# Fitting an antibody to lipid-A-disaccharide synthase

A leucine on a helix, flanked by glycines, other greasy side chains and a nearby acidic loop, is the landmark of this site. The target is a gammaproteobacterial lipid-A-disaccharide synthase, possibly just one domain of it, and the binder is an antibody Fv. All structures and outcomes here were computed, and none was measured in a laboratory.

Target sequence: MTEQRPLTIALVAGETSGDILGAGLIRALKERVPNARFVGVAGPRMQAEGCEAWYEMEETGSDGHC

Starting antibody: VH: QVQLRESGPGLVKPSQTLSLTCTVSGDSVNSGLSIWNWIRQRPGRGLEWIGYIADEGVTDYNPSLRSRIAISLETAKNQLSLRLSSVSAADTAIYYCAREAARIEGGSIGGGMDFWGQGTLVTVSS VL: DIQMTQSPSSLSASVGDRVTITCRASHNIGSALNWYQQKPGKAPKLLIYAASYLQSGVPSRFSGSGSRTDFTLTISSLQPEDFAAYYCQQSFSGSFTFGQGTRLEIK

Computed backbone of the complex, before any changes:
Amino acid sequence: MTEQRPLTIALVAGETSGDILGAGLIRALKERVPNARFVGVAGPRMQAEGCEAWYEMEETGSDGHC
Amino acid sequence: QVQLRESGPGLVKPSQTLSLTCTVSGDSVNSGLSIWNWIRQRPGRGLEWIGYIADEGVTDYNPSLRSRIAISLETAKNQLSLRLSSVSAADTAIYYCAREAARIEGGSIGGGMDFWGQGTLVTVSS
Amino acid sequence: DIQMTQSPSSLSASVGDRVTITCRASHNIGSALNWYQQKPGKAPKLLIYAASYLQSGVPSRFSGSGSRTDFTLTISSLQPEDFAAYYCQQSFSGSFTFGQGTRLEIK
């Protein structure tokens, strides 16, 4: 039964600088909240840290990569 | 606790390269949680962003200066540097380095530049 | 590139007045807008980040509002030490830009 749903944290990054800072934040937050899920507006650095992006919706079957 | 300090020659001749160093204490230039900016202020003028450098050497530059700028990190010394080539009197300014640290407020990432160096005047003159 | 336009370029006001400075971005920058105060001979000091969040140690008479393209810095009751230049700055795009500044003079 455990809907061990992680805490979902929505992040919005601008272009490159926000993506850089967002990736660092995700790494730091994972240390405190290991099961957190990150979603939102993200570039490739945040997505490499596991953030699911909203604005790549033109790809099939996904609400985005973050 | 975080402190930044600009250093370099105060006088540079026209057509030469301006070189400045920013020394950081109380934080790491390669932490991944901050980006490191250069800003200048010409006499009687407002603030002009020059560029930034982040971890892994990612840079971005003011388009109006881009062809003349190189920003780099010296992580062993916890420093960043600015080189501005082919200077003229128009490059006379106070040069600042500044930190922008990661923050989350209302879901938005980023903050302002929360720590600044005291600035260093560079005069371009014959 | 995102252009930031501040209004007014300068203003004079009396102690106790409510002062409003505006900043307009040429593109939608969400809430990625910061405000700085710069006193003569000093480095800029961060006042407001993310459009409306007060930096630690900044007096509560300072506030920020706005989103997307139109932003406002408000000083609710002007104090003598608020004589300074004020700058907005966008941090949305990698090519950060500052507004041209607003000089605030105390009558």

Antibody residues carry H: for the heavy chain or L: for the light chain and are numbered sequentially along each. Target residues have no prefix. Each variant was compared with the reference, meaning the best design up to that point.

In the starting model, the heavy loops gathered around that leucine, Leu21, and CDR-H3 made backbone hydrogen bonds to the strand residue Val12. CDR-L3 lay beside Glu15 and Ser17.

## The acidic loop and the neighbouring helix

The first variant changed L: serine 93 to tyrosine, in CDR-L3, where the serine only grazed Glu15. Predicted binding was about the same, and the reference stayed. The ring packed against Glu15, but H:Ala102 and H:Ile109 lost touch with Leu25, so gain and loss may have cancelled.

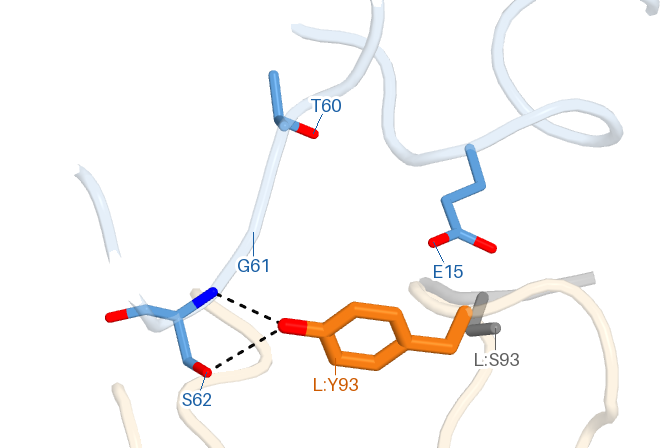
L: serine 93 to tyrosine is shown near Glu15, with the old side chain gray, the new one orange and target residues blue. Each close-up shows one of several predicted models, with close polar atoms joined by dashes; the discussion ignores those that don't recur across predictions.

The next variant combined H: leucine 33 to methionine, H: glutamate 100 to aspartate, H: isoleucine 109 to leucine and L: phenylalanine 92 to methionine. H:Leu33 had rested on Gly24 and H:Glu100 on Leu21. H:Ile109 had filled a hydrophobic patch including Leu11, Leu21, Leu25 and Met46, while L:Phe92 had touched Gly14 and bonded to the Glu15 backbone. The set was disfavored by the calculation. No reliable pose emerged, so the contacts cannot explain why these mostly conservative replacements fell behind.

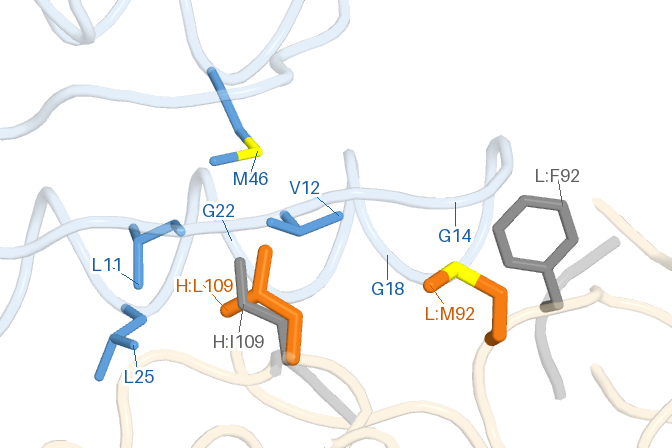
H: isoleucine 109 to leucine and L: phenylalanine 92 to methionine are shown with Leu11, Val12, Gly14, Leu25 and Met46.

Two of those positions changed again when H: isoleucine 109 to valine and L: phenylalanine 92 to aspartate joined H: glycine 57 to aspartate and H: valine 58 to isoleucine. In CDR-H2, H:Val58 had packed on Ile20, and H:Gly57 had no steady partner. Predicted binding was stronger, and this became the reference.

The pose shifted. H:Ile58 reached Arg45 as well as Ile20, the smaller H:Val109 kept Leu11, Leu21 and the Val12 bond, and L:Asp92 hydrogen-bonded to Thr16. H:Asp57 still had no lasting contact. Elsewhere, H:Ile35 gained Ser17 and Ile20 and H:Glu100 bonded to Ser17, while H:Tyr52 lost Ser17 and H:Ala54 lost Ile20. The new seating may have mattered more than any single replacement.

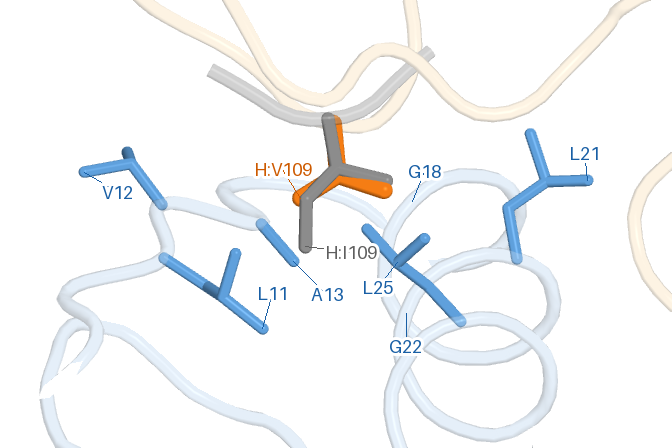
H: isoleucine 109 to valine is shown among Leu11, Val12, Leu21 and Leu25.

## Around Ser17 and Leu21

Next came H: glutamate 100 to phenylalanine, L: serine 91 to histidine and L: aspartate 92 to serine. H:Glu100 had touched Leu21 and bonded to Ser17, but sat close to the like-charged Glu15. L:Ser91 had only brushed Glu15, Thr16 and Ser17, and L:Asp92 had held Thr16. This variant came out ahead in the prediction and was carried forward.

H:Phe100 packed on Ser17 and Leu21, and L:His91 hydrogen-bonded to Glu15 and Ser17. L:Ser92 gave up the Thr16 bonds and H:Leu33 left Gly24, while H:Gly107 regained a backbone bond to Val12. Removing acids near Glu15 and supplying a hydrogen-bond donor plausibly helped, although the individual contributions were not separated.

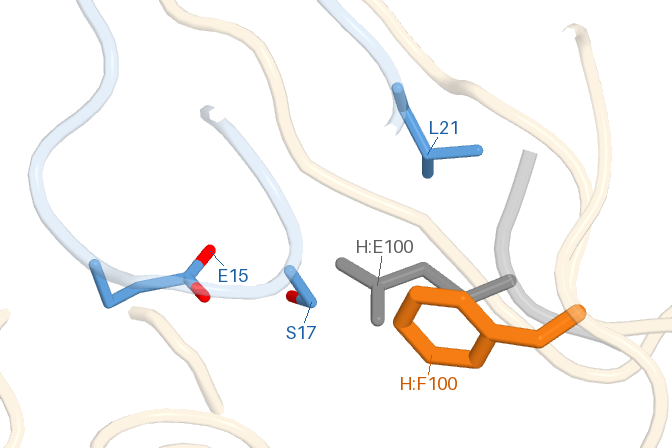
H: glutamate 100 to phenylalanine is shown beside Glu15, Ser17 and Leu21.

Another variant brought together H: glycine 32 to serine, H: isoleucine 35 to phenylalanine, H: valine 109 to threonine and L: glycine 94 to alanine. H:Gly32 had skimmed the helix from Ile20 to Arg27, and L:Gly94 had skimmed Thr16. H:Ile35 had packed on Ser17, Ile20 and Leu21, and H:Val109 on Leu11, Gly18 and Leu21. The combination was predicted to be severely damaging, and it yielded no dependable pose. Crowding at the helix or a hydroxyl in the greasy patch could have been responsible.

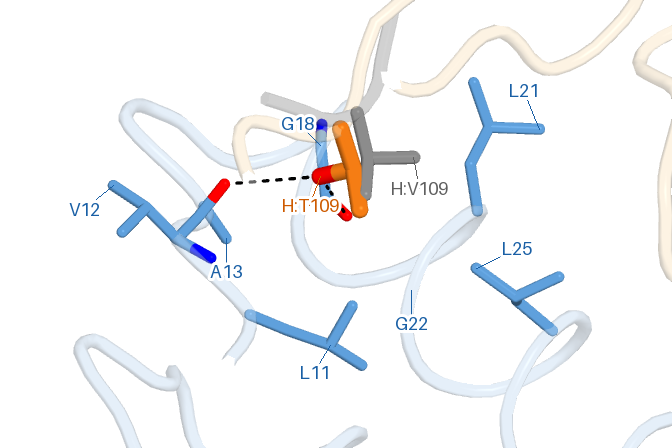
H: valine 109 to threonine is shown with Leu11, Val12, Gly18 and Leu21.

A lone replacement in CDR-H3, H: alanine 102 to isoleucine, enlarged a side chain that had touched Leu21. It was predicted to boost binding and became the reference. The isoleucine spanned Leu21 and Leu25, which lie a helical turn apart, and probably covered hydrophobic surface beyond the reach of alanine.

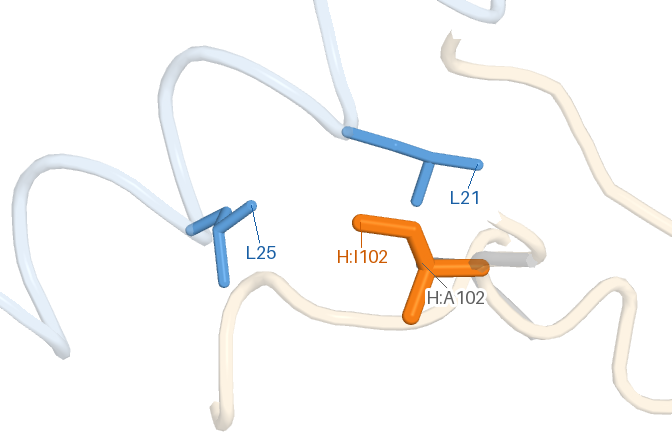
H: alanine 102 to isoleucine is shown against Leu21 and Leu25.

## CDR-H1 beside Gly24

H: glycine 32 to valine added a branched side chain where the glycine had lightly touched the helix around Gly24. Predicted binding was much weaker, and the complex had no trustworthy pose. The loop may pass too close to the helix for such bulk, or may need a backbone shape that glycine adopts easily.

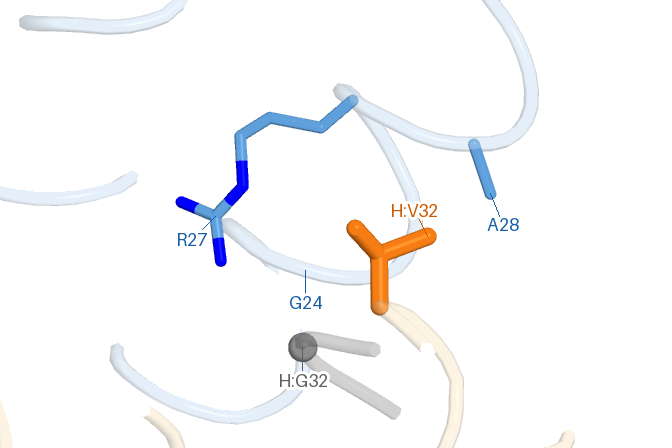
H: glycine 32 to valine is shown near Gly24, Arg27 and Ala28.

At the same lightly touching position, H: glycine 32 to lysine offered a long, flexible chain. It came out behind in the prediction, though less so than valine. The lysine packed on Gly24, and H:Ile104 picked up Leu25. Flexibility perhaps eased the fit, but the added contacts did not make up for losing glycine.

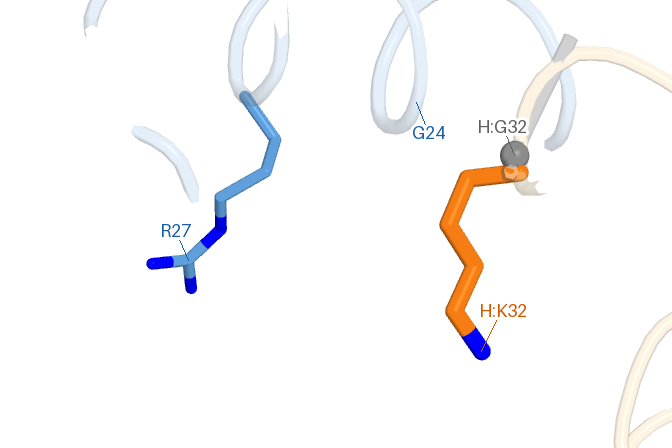
H: glycine 32 to lysine is shown with Gly24 and Arg27.

## Where CDR-H3 meets CDR-L3

H: phenylalanine 100 to isoleucine was tried with H: serine 108 to arginine and L: serine 92 to alanine. The ring had covered Ser17 and Leu21, whereas the serines had just grazed Val12 and Glu15, respectively. The calculation strongly disfavored this variant. H:Ile100 hardly reached Leu21, and neither H:Arg108 nor L:Ala92 made a firm contact. Lost aromatic packing is a likely cause, though it was not tested alone.

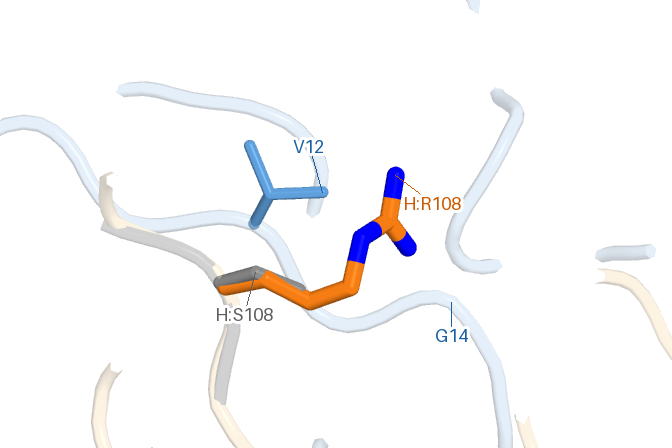
H: serine 108 to arginine is shown near Val12 and Gly14.

L: glycine 94 to serine altered a residue in faint contact with Thr16. The replacement was predicted to be tolerated, with no clear gain, and was not kept. The serine packed on Thr16, which suggests that this edge has room for a small side chain.

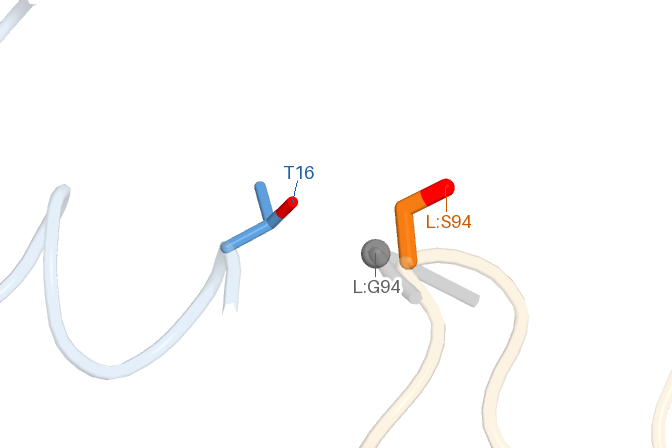
L: glycine 94 to serine is shown beside Thr16.

The following variant made the replacements H: leucine 33 to alanine, H: tyrosine 52 to threonine, H: valine 109 to histidine and L: serine 93 to glycine. In the reference, H:Leu33 lay on Leu25, H:Tyr52 on Ile20 and H:Val109 between Leu11 and Leu21, while L:Ser93 brushed Glu15 and Thr16. Together they were predicted to diminish binding sharply, and no convincing pose remained. Trimming packing side chains while pushing a polar ring into the hydrophobic patch may explain this.

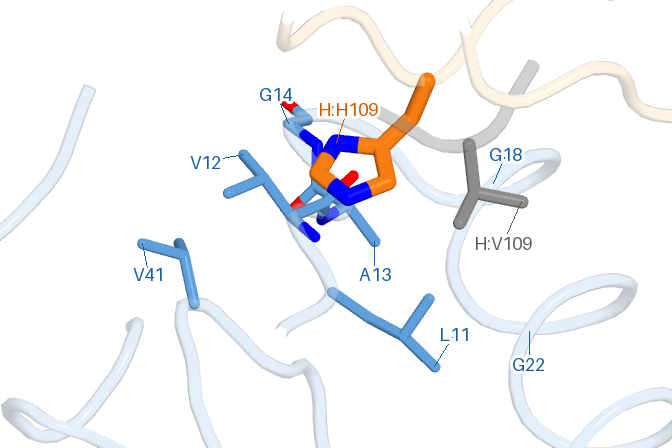
H: valine 109 to histidine is shown near Leu11, Val12 and Gly18, with the variant laid onto the reference pose.

L: phenylalanine 96 to alanine removed a ring that had packed on Ser17. Predicted binding was weaker. The alanine had no steady target contact, implying that the ring usefully covered the start of the helix.

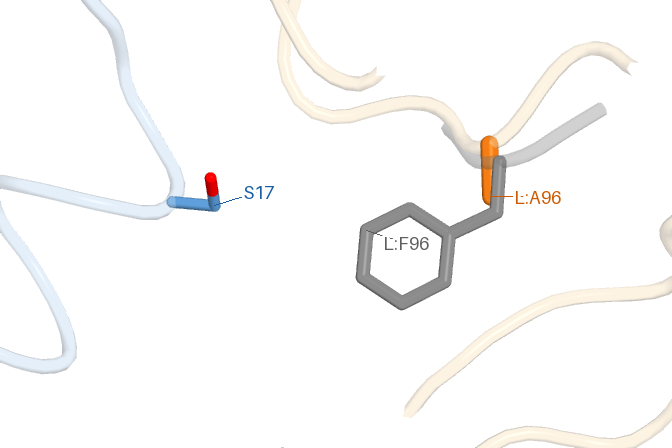
L: phenylalanine 96 to alanine is shown with Ser17.

H: valine 109 to isoleucine was then combined with L: histidine 91 to aspartate, L: serine 92 to phenylalanine and L: glycine 94 to serine. The valine had touched Leu11, Gly18 and Leu21, and the histidine had bonded to Glu15 and Ser17. The serine and glycine had grazed Glu15 and Thr16, respectively. This variant fell far behind in the prediction.

Packing actually grew: H:Ile109 added Gly22 and Met46, L:Phe92 met Glu15, and L:Ser94 met Thr16. However, L:Asp91 kept only a backbone bond to Ser17. Losing the histidine's side-chain bonds and placing an acid near Glu15 probably outweighed the extra packing.

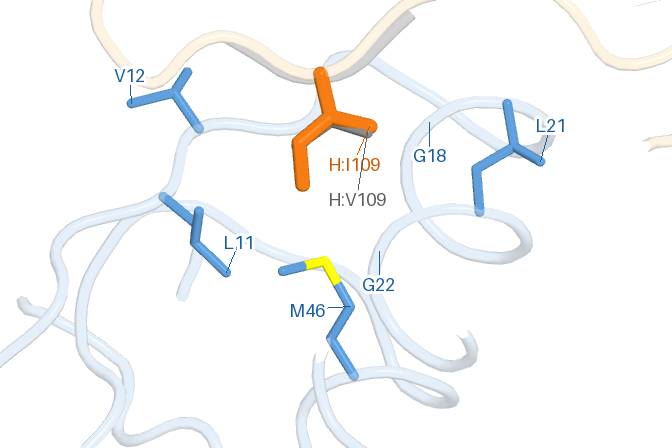
H: valine 109 to isoleucine is shown among Leu11, Val12, Leu21, Gly22 and Met46.

## The helix face from Ile20 to Arg27

H: isoleucine 35 to tyrosine, H: isoleucine 58 to lysine and H: glycine 110 to valine formed another variant. H:Ile35 had packed on Ser17, Ile20 and Leu21, H:Ile58 had touched Ile20 and Arg45, and H:Gly110 had brushed Glu15 and Leu21. The set was predicted to be highly damaging. With no credible pose, crowding near Leu21 and repulsion between the lysine and Arg45 remain conjectures.

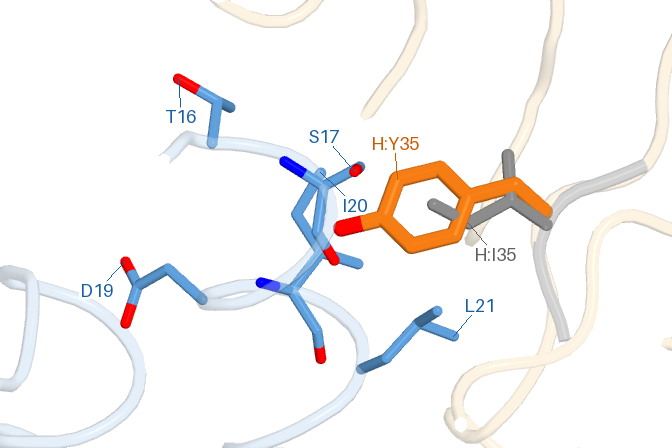
H: isoleucine 35 to tyrosine is shown near Ser17, Ile20 and Leu21, with the variant laid onto the reference pose.

H: glycine 32 to leucine returned to the glycine that skimmed the helix around Gly24. Predicted binding dropped steeply, and no settled pose was found. Together with valine and lysine, this suggests that the position has little tolerance for a sizeable side chain.

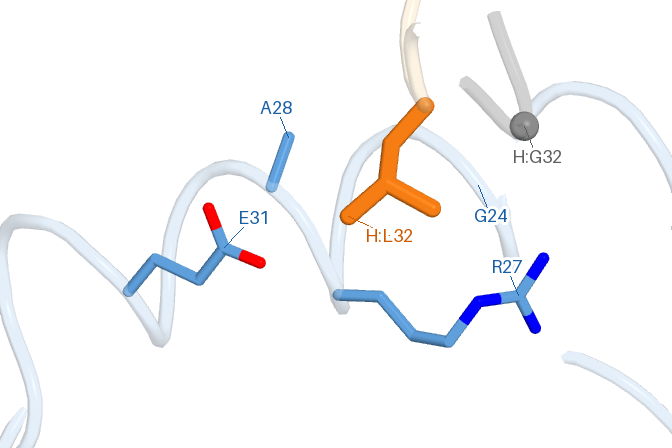
H: glycine 32 to leucine is shown near Gly24, Arg27, Ala28 and Glu31.

## The whole interface

The best design was the reference established by H: alanine 102 to isoleucine. It also carried H:Asp57, H:Ile58, H:Phe100, H:Val109, L:His91 and L:Ser92. Its modelled interface was confident, and its predicted binding was far stronger than that of the starting antibody.

Final antibody: VH: QVQLRESGPGLVKPSQTLSLTCTVSGDSVNSGLSIWNWIRQRPGRGLEWIGYIADEDITDYNPSLRSRIAISLETAKNQLSLRLSSVSAADTAIYYCARFAIRIEGGSVGGGMDFWGQGTLVTVSS VL: DIQMTQSPSSLSASVGDRVTITCRASHNIGSALNWYQQKPGKAPKLLIYAASYLQSGVPSRFSGSGSRTDFTLTISSLQPEDFAAYYCQQHSSGSFTFGQGTRLEIK

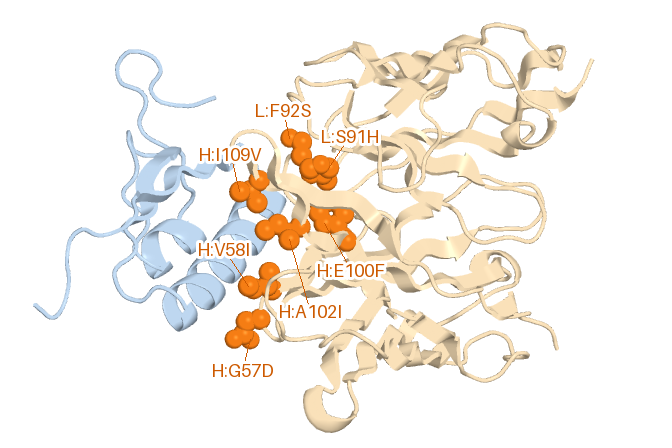
The final complex is shown with the target pale blue, the binder pale orange and side chains that differ from the start as orange spheres.

The predictions favor hydrophobic cover centred on Leu21: isoleucine at H:35, an aromatic ring at H:100, isoleucine at H:102 to reach Leu25, and a compact valine at H:109, whose backbone joins that of H:Gly107 in bonding to Val12. H:Leu33 adds packing on Leu25, and H:Tyr52 and H:Ile58 cover Ile20. At the polar end, they favor histidine at L:91 for Glu15 and Ser17, with phenylalanine at L:96 over Ser17. The best-isolated preferences are those at H:102, L:96 and H:32, which should stay glycine.

The predictions argue against shrinking L:Phe96 and, less directly, against acids near Glu15, polar residues at H:109 and large rings at H:35. Extra contact at L:93 or L:94 brought no computed gain.